Interviewer: What is the target?

Designer: A bacterial fasciclin domain-containing protein, possibly just one domain of it. The binder is a 65-residue minibinder. All the structures and binding outcomes here are computed, and none is measured.

Interviewer: The target sequence is MPRRCRFVHVRPSRTVQAAGLESALTGPGPFTVFAPTDAAFNALPAGALNALLQDPQALSEVLLYHVVSGKVLAADVVNLTSATTLQGQSVTIDASNGVLVNDAQVIQTDVEASNGVIHVIDKVLLP

The starting binder is SNKEKFKIAIEAMKILLKILGVDPDELKTAEDVEKRFDEAMKKQSEKIKITLKIYKNILKDLLNS

Structure prediction before any mutation:
Amino acid sequence: MPRRCRFVHVRPSRTVQAAGLESALTGPGPFTVFAPTDAAFNALPAGALNALLQDPQALSEVLLYHVVSGKVLAADVVNLTSATTLQGQSVTIDASNGVLVNDAQVIQTDVEASNGVIHVIDKVLLP
Amino acid sequence: SNKEKFKIAIEAMKILLKILGVDPDELKTAEDVEKRFDEAMKKQSEKIKITLKIYKNILKDLLNS
């Protein structure tokens, strides 16, 4: 470790970060997934879904924005104000009346498996 | 039950599964989930494969209980 760490621009390296990210993301979990409904996708502005489908990089970022490491149950999420997604940016959590993730309402919680949980949401999360 | 949870998940996210390259109507058993997701992953970037693996493992676990 360089003792001059404030001056050493030790990599925000895409390569190092990608390797670390890939290892964490391909592990056994657990993972929490915020899964938008069909209605949530239909509520996207006209052409937005098709634009994502034609841009695999953008699509991958949106998909990873819906995933958080760890098994975060509805009971746990009520104590959170944010969570960092696998995409790297965070979602805001408001549990004061139901559960909002950004502007999306969780409409079905705790589709729980041993290795993760799915929460169904009514809007697509966009970073 | 886990079968009910699986059905809830599949019925809620049909468009999402189709975006990932998976036909929700073909997912009846844990073997179906494994096979269909592995087939879909062959056509996807590494980052999208990560998402597919996460969904596959959760959905497969719901059916294996």
């Amino acid at each position: 470790m360089p003792r001059r760490c404030r001056f050493v621009h030790v990599r925000p390296s895409r390569t190092v970060q990608a390797a670390g990210l890939e290892s964490a993301l391909t592990g056994p979990g657990p993972f929490t997934v915020f899964a938008p409904t069909d209605a949530a996708f239909n509520a996207l502005p006209a052409g937005a879904l098709n634009a994502l489908l034609q841009d695999p990089q953008a699509l991958s970022e949106v998909l990873l924005y819906h995933v958080v490491s760890g098994k975060v149950l509805a009971a746990d999420v009520v104590n959170l104000t944010s969570a960092t997604t696998l995409q790297g940016q965070s979602v805001t959590i408001d549990a004061s009346n139901g559960v909002l993730v950004n502007d999306a309402q969780v409409i079905q919680t705790d589709v729980e498996a041993s290795n993760g949980v799915i929460h169904v949401i009514d809007k697509v999360l966009l970073p | 039950s886990n079968k009910e949870k699986f059905k809830i998940a599949i019925e809620a996210m049909k468009i999402l599964l189709k975006i990932l390259g998976v036909d929700p109507d073909e997912l009846k058993t844990a073997e179906d989930v494994e096979k269909r997701f592995d087939e879909a992953m062959k056509k996807q970037s590494e980052k999208i494969k990560i998402t597919l693996k996460i969904y596959k493992n959760i959905l497969k676990d719901l059916l294996n209980s």

Where do they meet?

Designer: The binder's first and third helices lie against a largely nonpolar patch of target helices and strands, including Phe31, Val33, Phe41, Leu63 and Leu64. Polar target residues such as Asp38, Glu61, Ser114 and Asn115 border it. Each mutant is compared with the template, the best design so far.

Interviewer: What does the binder swap T51V do?

Designer: Computed binding goes up, and this becomes the template. In the third helix, Thr51 touches target Leu63, while valine reaches Leu64 too, though neighbouring binder contacts with those leucines drop away. Replacing a hydroxyl with a methyl probably suits this greasy spot.

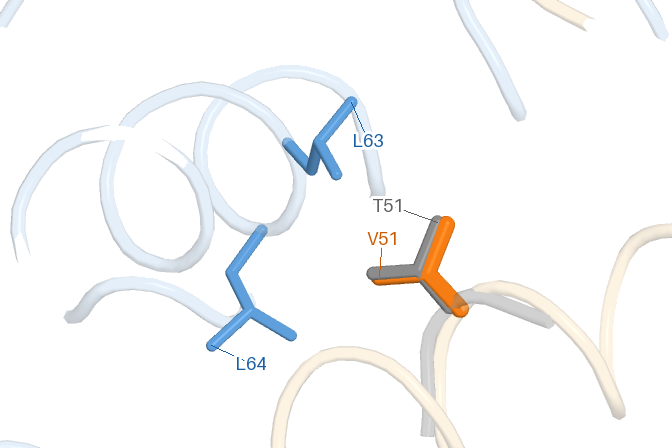
T51V beside target Leu63 and Leu64, with the old side chain gray, the new one orange and target residues blue. The close-ups each come from a single predicted structure, whose polar contacts are dashed; the discussion ignores those that don't recur across predictions.

Interviewer: And K14G with S45P?

Designer: The pair raises computed binding, so both join the template. In the first helix, Gly14 keeps lysine's backbone hydrogen bond to target Asp38, though binder Ala12 loses its own. Pro45, in a loop, grazes target Pro56, where serine had no steady contact. Proline may stiffen the loop, but neither swap can be credited alone.

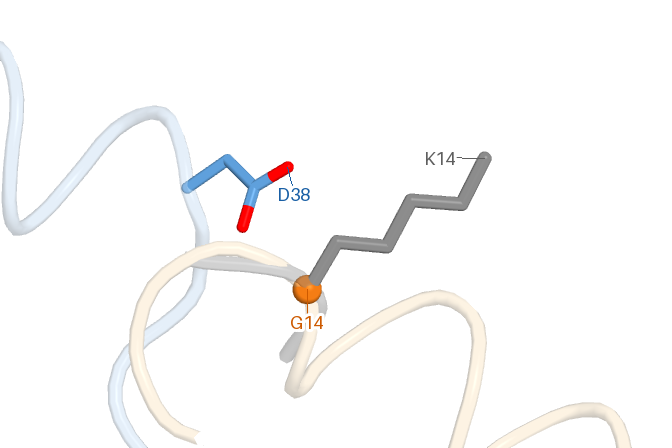
K14G beside target Asp38.

Interviewer: What about N57Q with D61N?

Designer: Computed binding goes down. Both sit late in the third helix. Gln57 keeps the backbone hydrogen bond to target Asn115. Asn61 hydrogen-bonds to target Ser114 and Asn115, but lacks aspartate's bond to the Ser114 backbone and its contact with Ala113. That loosened grip may be the cost, though the swaps are not separated.

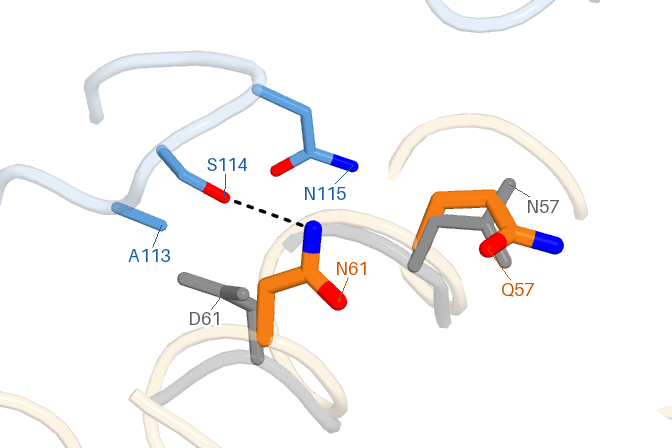
D61N and N57Q beside target Ala113, Ser114 and Asn115.

Interviewer: How does I54S fare?

Designer: It sends computed binding down sharply. Binder Ile54, in the third helix, rests against target Phe31. Serine still touches that ring, but a small polar group probably covers it poorly. Contacts with target Leu49 and Asn115 also disappear elsewhere.

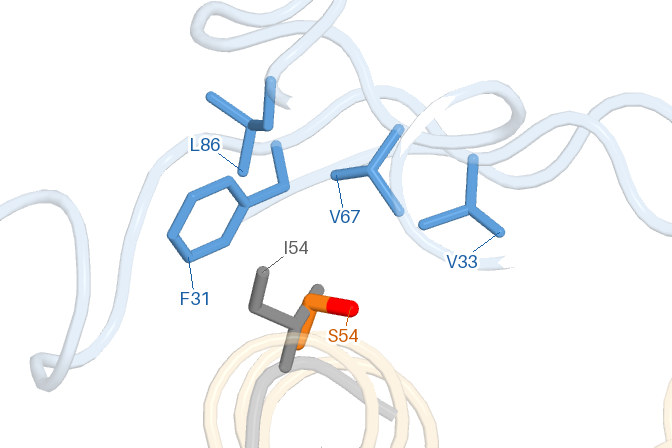
I54S amid target Phe31, Val33, Val67 and Leu86.

Interviewer: Suppose K47F is combined with I58W.

Designer: Computed binding falls steeply, and the binder has no reliable predicted placement. In the template's third helix, Lys47 forms a salt bridge with target Glu61, and Ile58 fits against target Gly116 and Ile118. Phenylalanine cannot make that bridge and tryptophan may be too bulky, so either could be responsible.

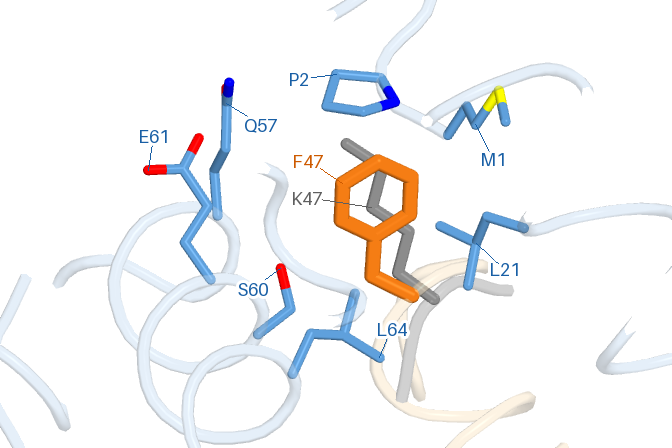
K47F with nearby target residues, including Ser60, Glu61 and Leu64.

Interviewer: What happens with V51A?

Designer: Down goes computed binding. Alanine keeps target Leu63 but loses Leu64. Other binder residues pick up contacts with both, apparently without making up for valine's nonpolar bulk.

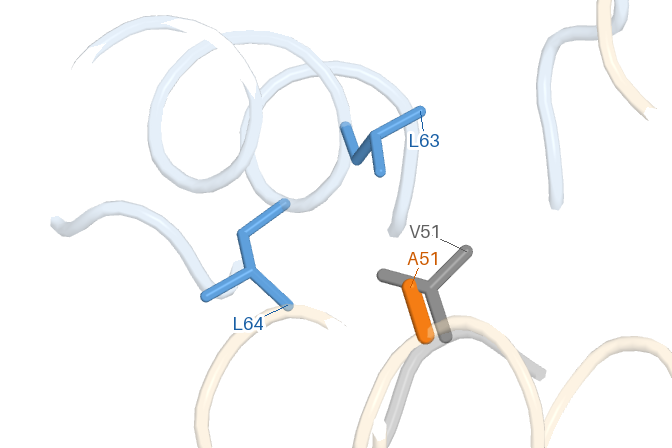
V51A beside target Leu63 and Leu64.

Interviewer: And L16W together with I54S?

Designer: There is a large drop in computed binding. In the first helix, Leu16 touches target Phe41, and tryptophan adds Pro36, Leu63 and His66, while binder Ile19 loses target Leu49 and Leu53. Ser54 still meets target Phe31. Since I54S alone is very costly, all we learn is that tryptophan does not rescue it.

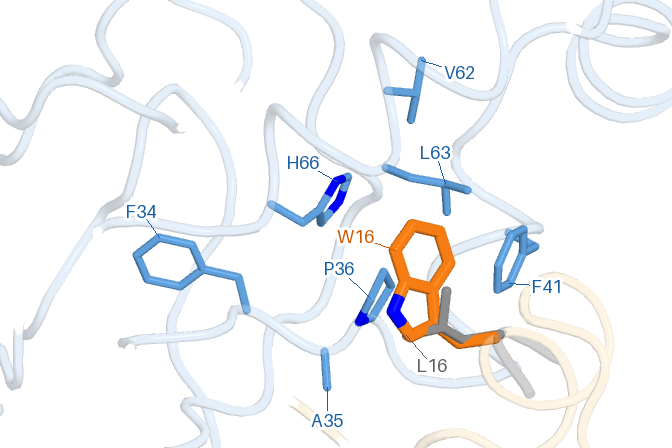
L16W among target residues including Pro36, Phe41, Leu63 and His66.

Interviewer: What does I54N give?

Designer: Computed binding goes down a long way. Asparagine is nearer isoleucine's size and still contacts target Phe31, but its amide is probably ill suited to these nonpolar surroundings. Binder Asp61 also loses its packing against target Asn115.

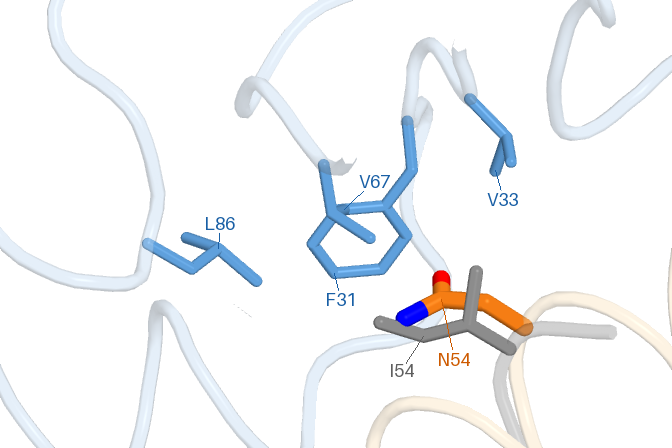
I54N amid target Phe31, Val33, Val67 and Leu86.

Interviewer: How about K5H with N57K?

Designer: Together they pull computed binding far down. His5, in the first helix, touches target Val111 as lysine does. Lys57 keeps the backbone bond to target Asn115 and adds a hydrogen bond to the backbone of target Gly27. These contacts do not explain the drop.

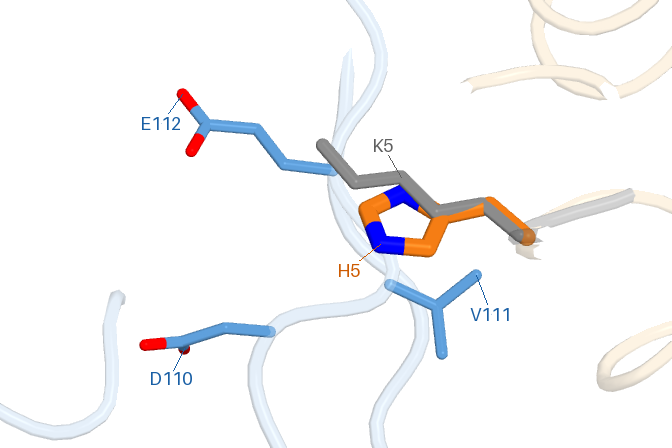
K5H beside target Asp110, Val111 and Glu112.

Interviewer: And N57A?

Designer: Computed binding holds about level, and the template stays. The hydrogen bond to target Asn115 survives with alanine, which suggests that it does not need the asparagine side chain.

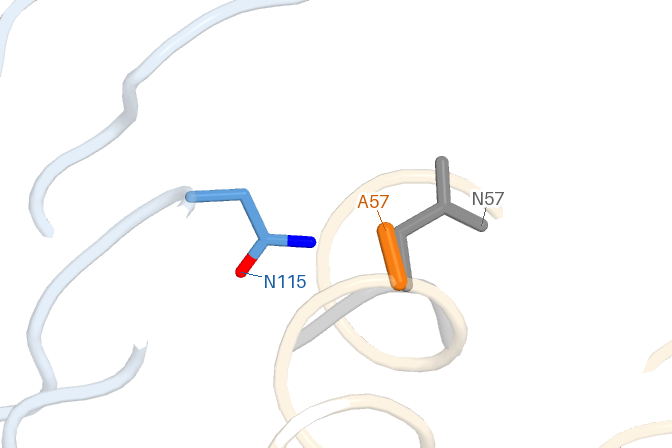
N57A beside target Asn115.

Interviewer: What comes of D61I?

Designer: A steep fall in computed binding. Isoleucine still touches target Ala113 and Asn115, but both the side-chain and backbone hydrogen bonds with Ser114 vanish. This target loop seems to need a polar partner.

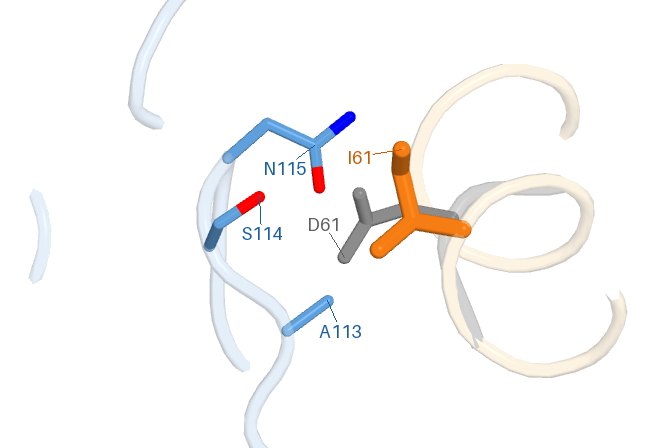
D61I beside target Ala113, Ser114 and Asn115.

Interviewer: What about I54F?

Designer: Computed binding drops heavily. Phenylalanine keeps target Phe31 and adds Val33, while binder Asp61 stops nestling against target Asn115. The ring is nonpolar, so shape is the likelier problem: it may nudge the helix out of position.

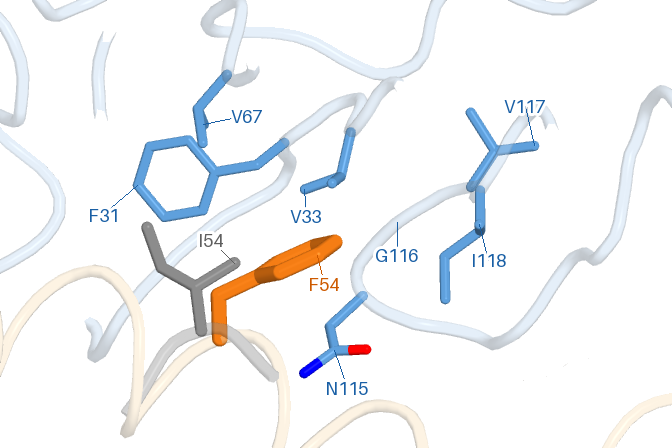
I54F among target residues including Phe31, Val33 and Val67.

Interviewer: And Y55L?

Designer: With that swap computed binding goes up, and it enters the template. Tyrosine and leucine both meet target Val33 from the third helix, so the contacts alone do not explain the gain. A smaller side chain without a hydroxyl may sit more comfortably there.

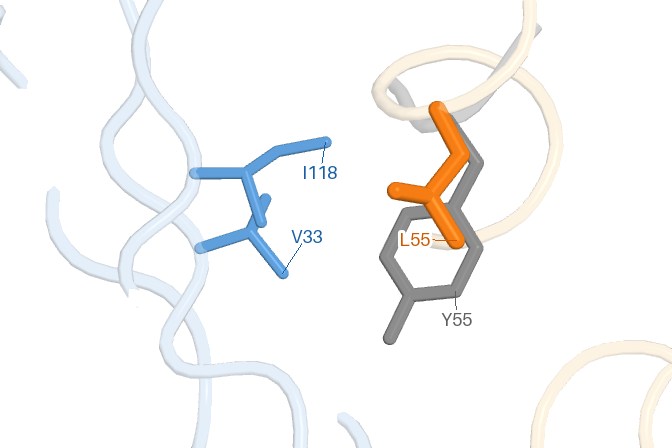
Y55L beside target Val33 and Ile118.

Interviewer: What does K5L with L27I do?

Designer: Computed binding hardly moves, so neither is kept. In this template, Lys5 touches target Val111 and hydrogen-bonds to the Glu112 backbone. Leucine keeps only the Val111 contact, suggesting the bond is dispensable. Binder position 27, in a loop, has no steady target contact either way.

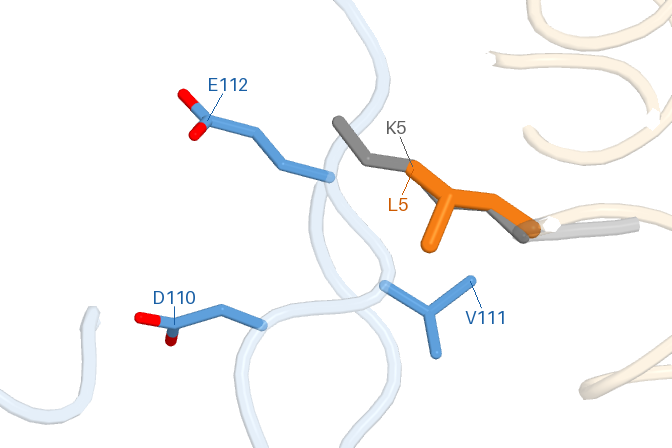
K5L beside target Asp110, Val111 and Glu112.

Interviewer: And K5L with L55M?

Designer: The template stands, as computed binding is about unchanged. Leu5 again keeps target Val111 without the Glu112 bond. Met55 loses steady contact with target Val33, while binder Ala12 regains its backbone bond to target Asp38. These changes may offset each other or simply matter little.

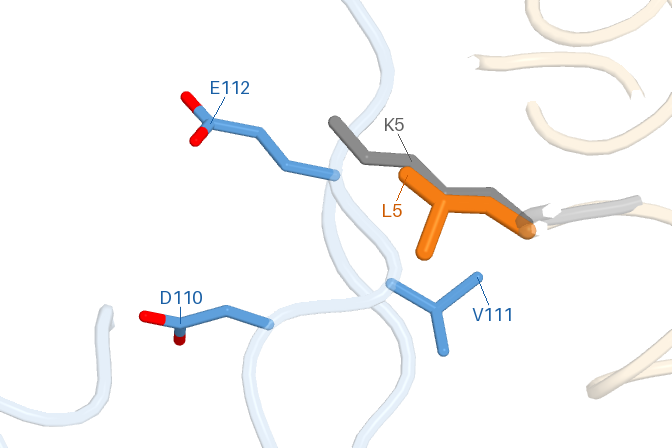
K5L with target Asp110, Val111 and Glu112 nearby.

Interviewer: What of K47D with I54M?

Designer: Computed binding goes far down. Asp47 still touches target Ser60 and Leu64, but replaces the salt bridge with a like charge near Glu61. Met54 keeps target Phe31 and adds Val67, yet lacks isoleucine's branched shape. Either swap could account for the loss.

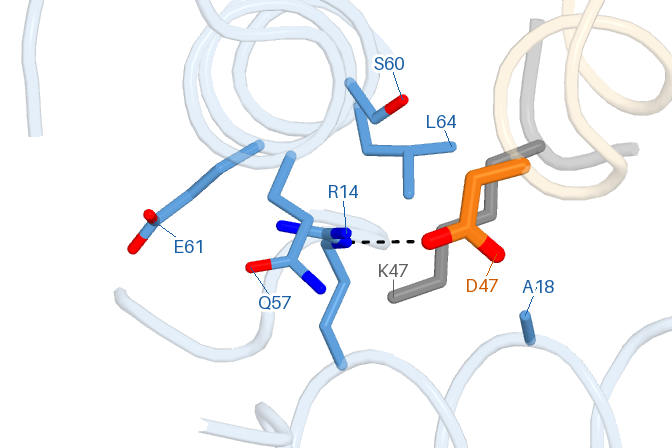
K47D with nearby target residues, including Ser60, Glu61 and Leu64.

Interviewer: Which design is best overall?

Designer: The one carrying K14G, S45P, T51V and Y55L. Its computed binding is far above the start's, and its interface is predicted with confidence.

Its sequence is SNKEKFKIAIEAMGILLKILGVDPDELKTAEDVEKRFDEAMKKQPEKIKIVLKILKNILKDLLNS

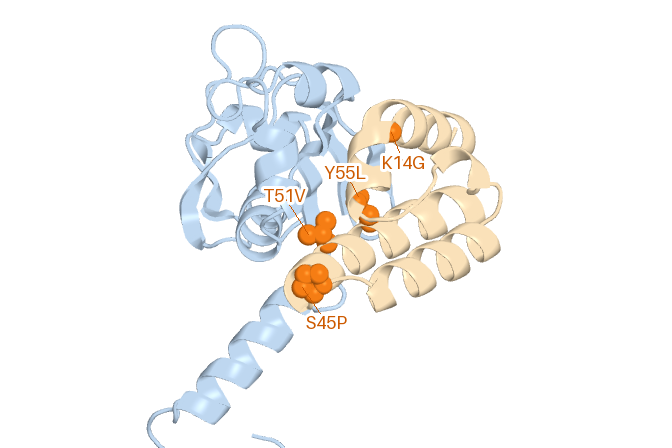
The final complex, with the target pale blue, the binder pale orange and side chains that differ from the start as orange spheres.

Interviewer: So what does this target want from a binder?

Designer: The predictions favor closely fitting aliphatic side chains along the third helix: Val51 against target Leu63 and Leu64, Ile54 against target Phe31, and Leu55 against target Val33. Ile58 and the first helix's Ile15, Leu16 and Ile19 extend the nonpolar face, though none is changed alone. Gly14 and Pro45 are favored as a pair.

At the edges, they favor Asp61 hydrogen-bonding to target Ser114 and, less certainly, Lys47 pairing with target Glu61. Binder position 5 appears to tolerate leucine and position 57 alanine, though not every swap there looks safe. The things to avoid are shrinking Val51, putting a polar or aromatic residue at 54, and making 61 nonpolar. Extra contacts alone do not mean better predicted binding.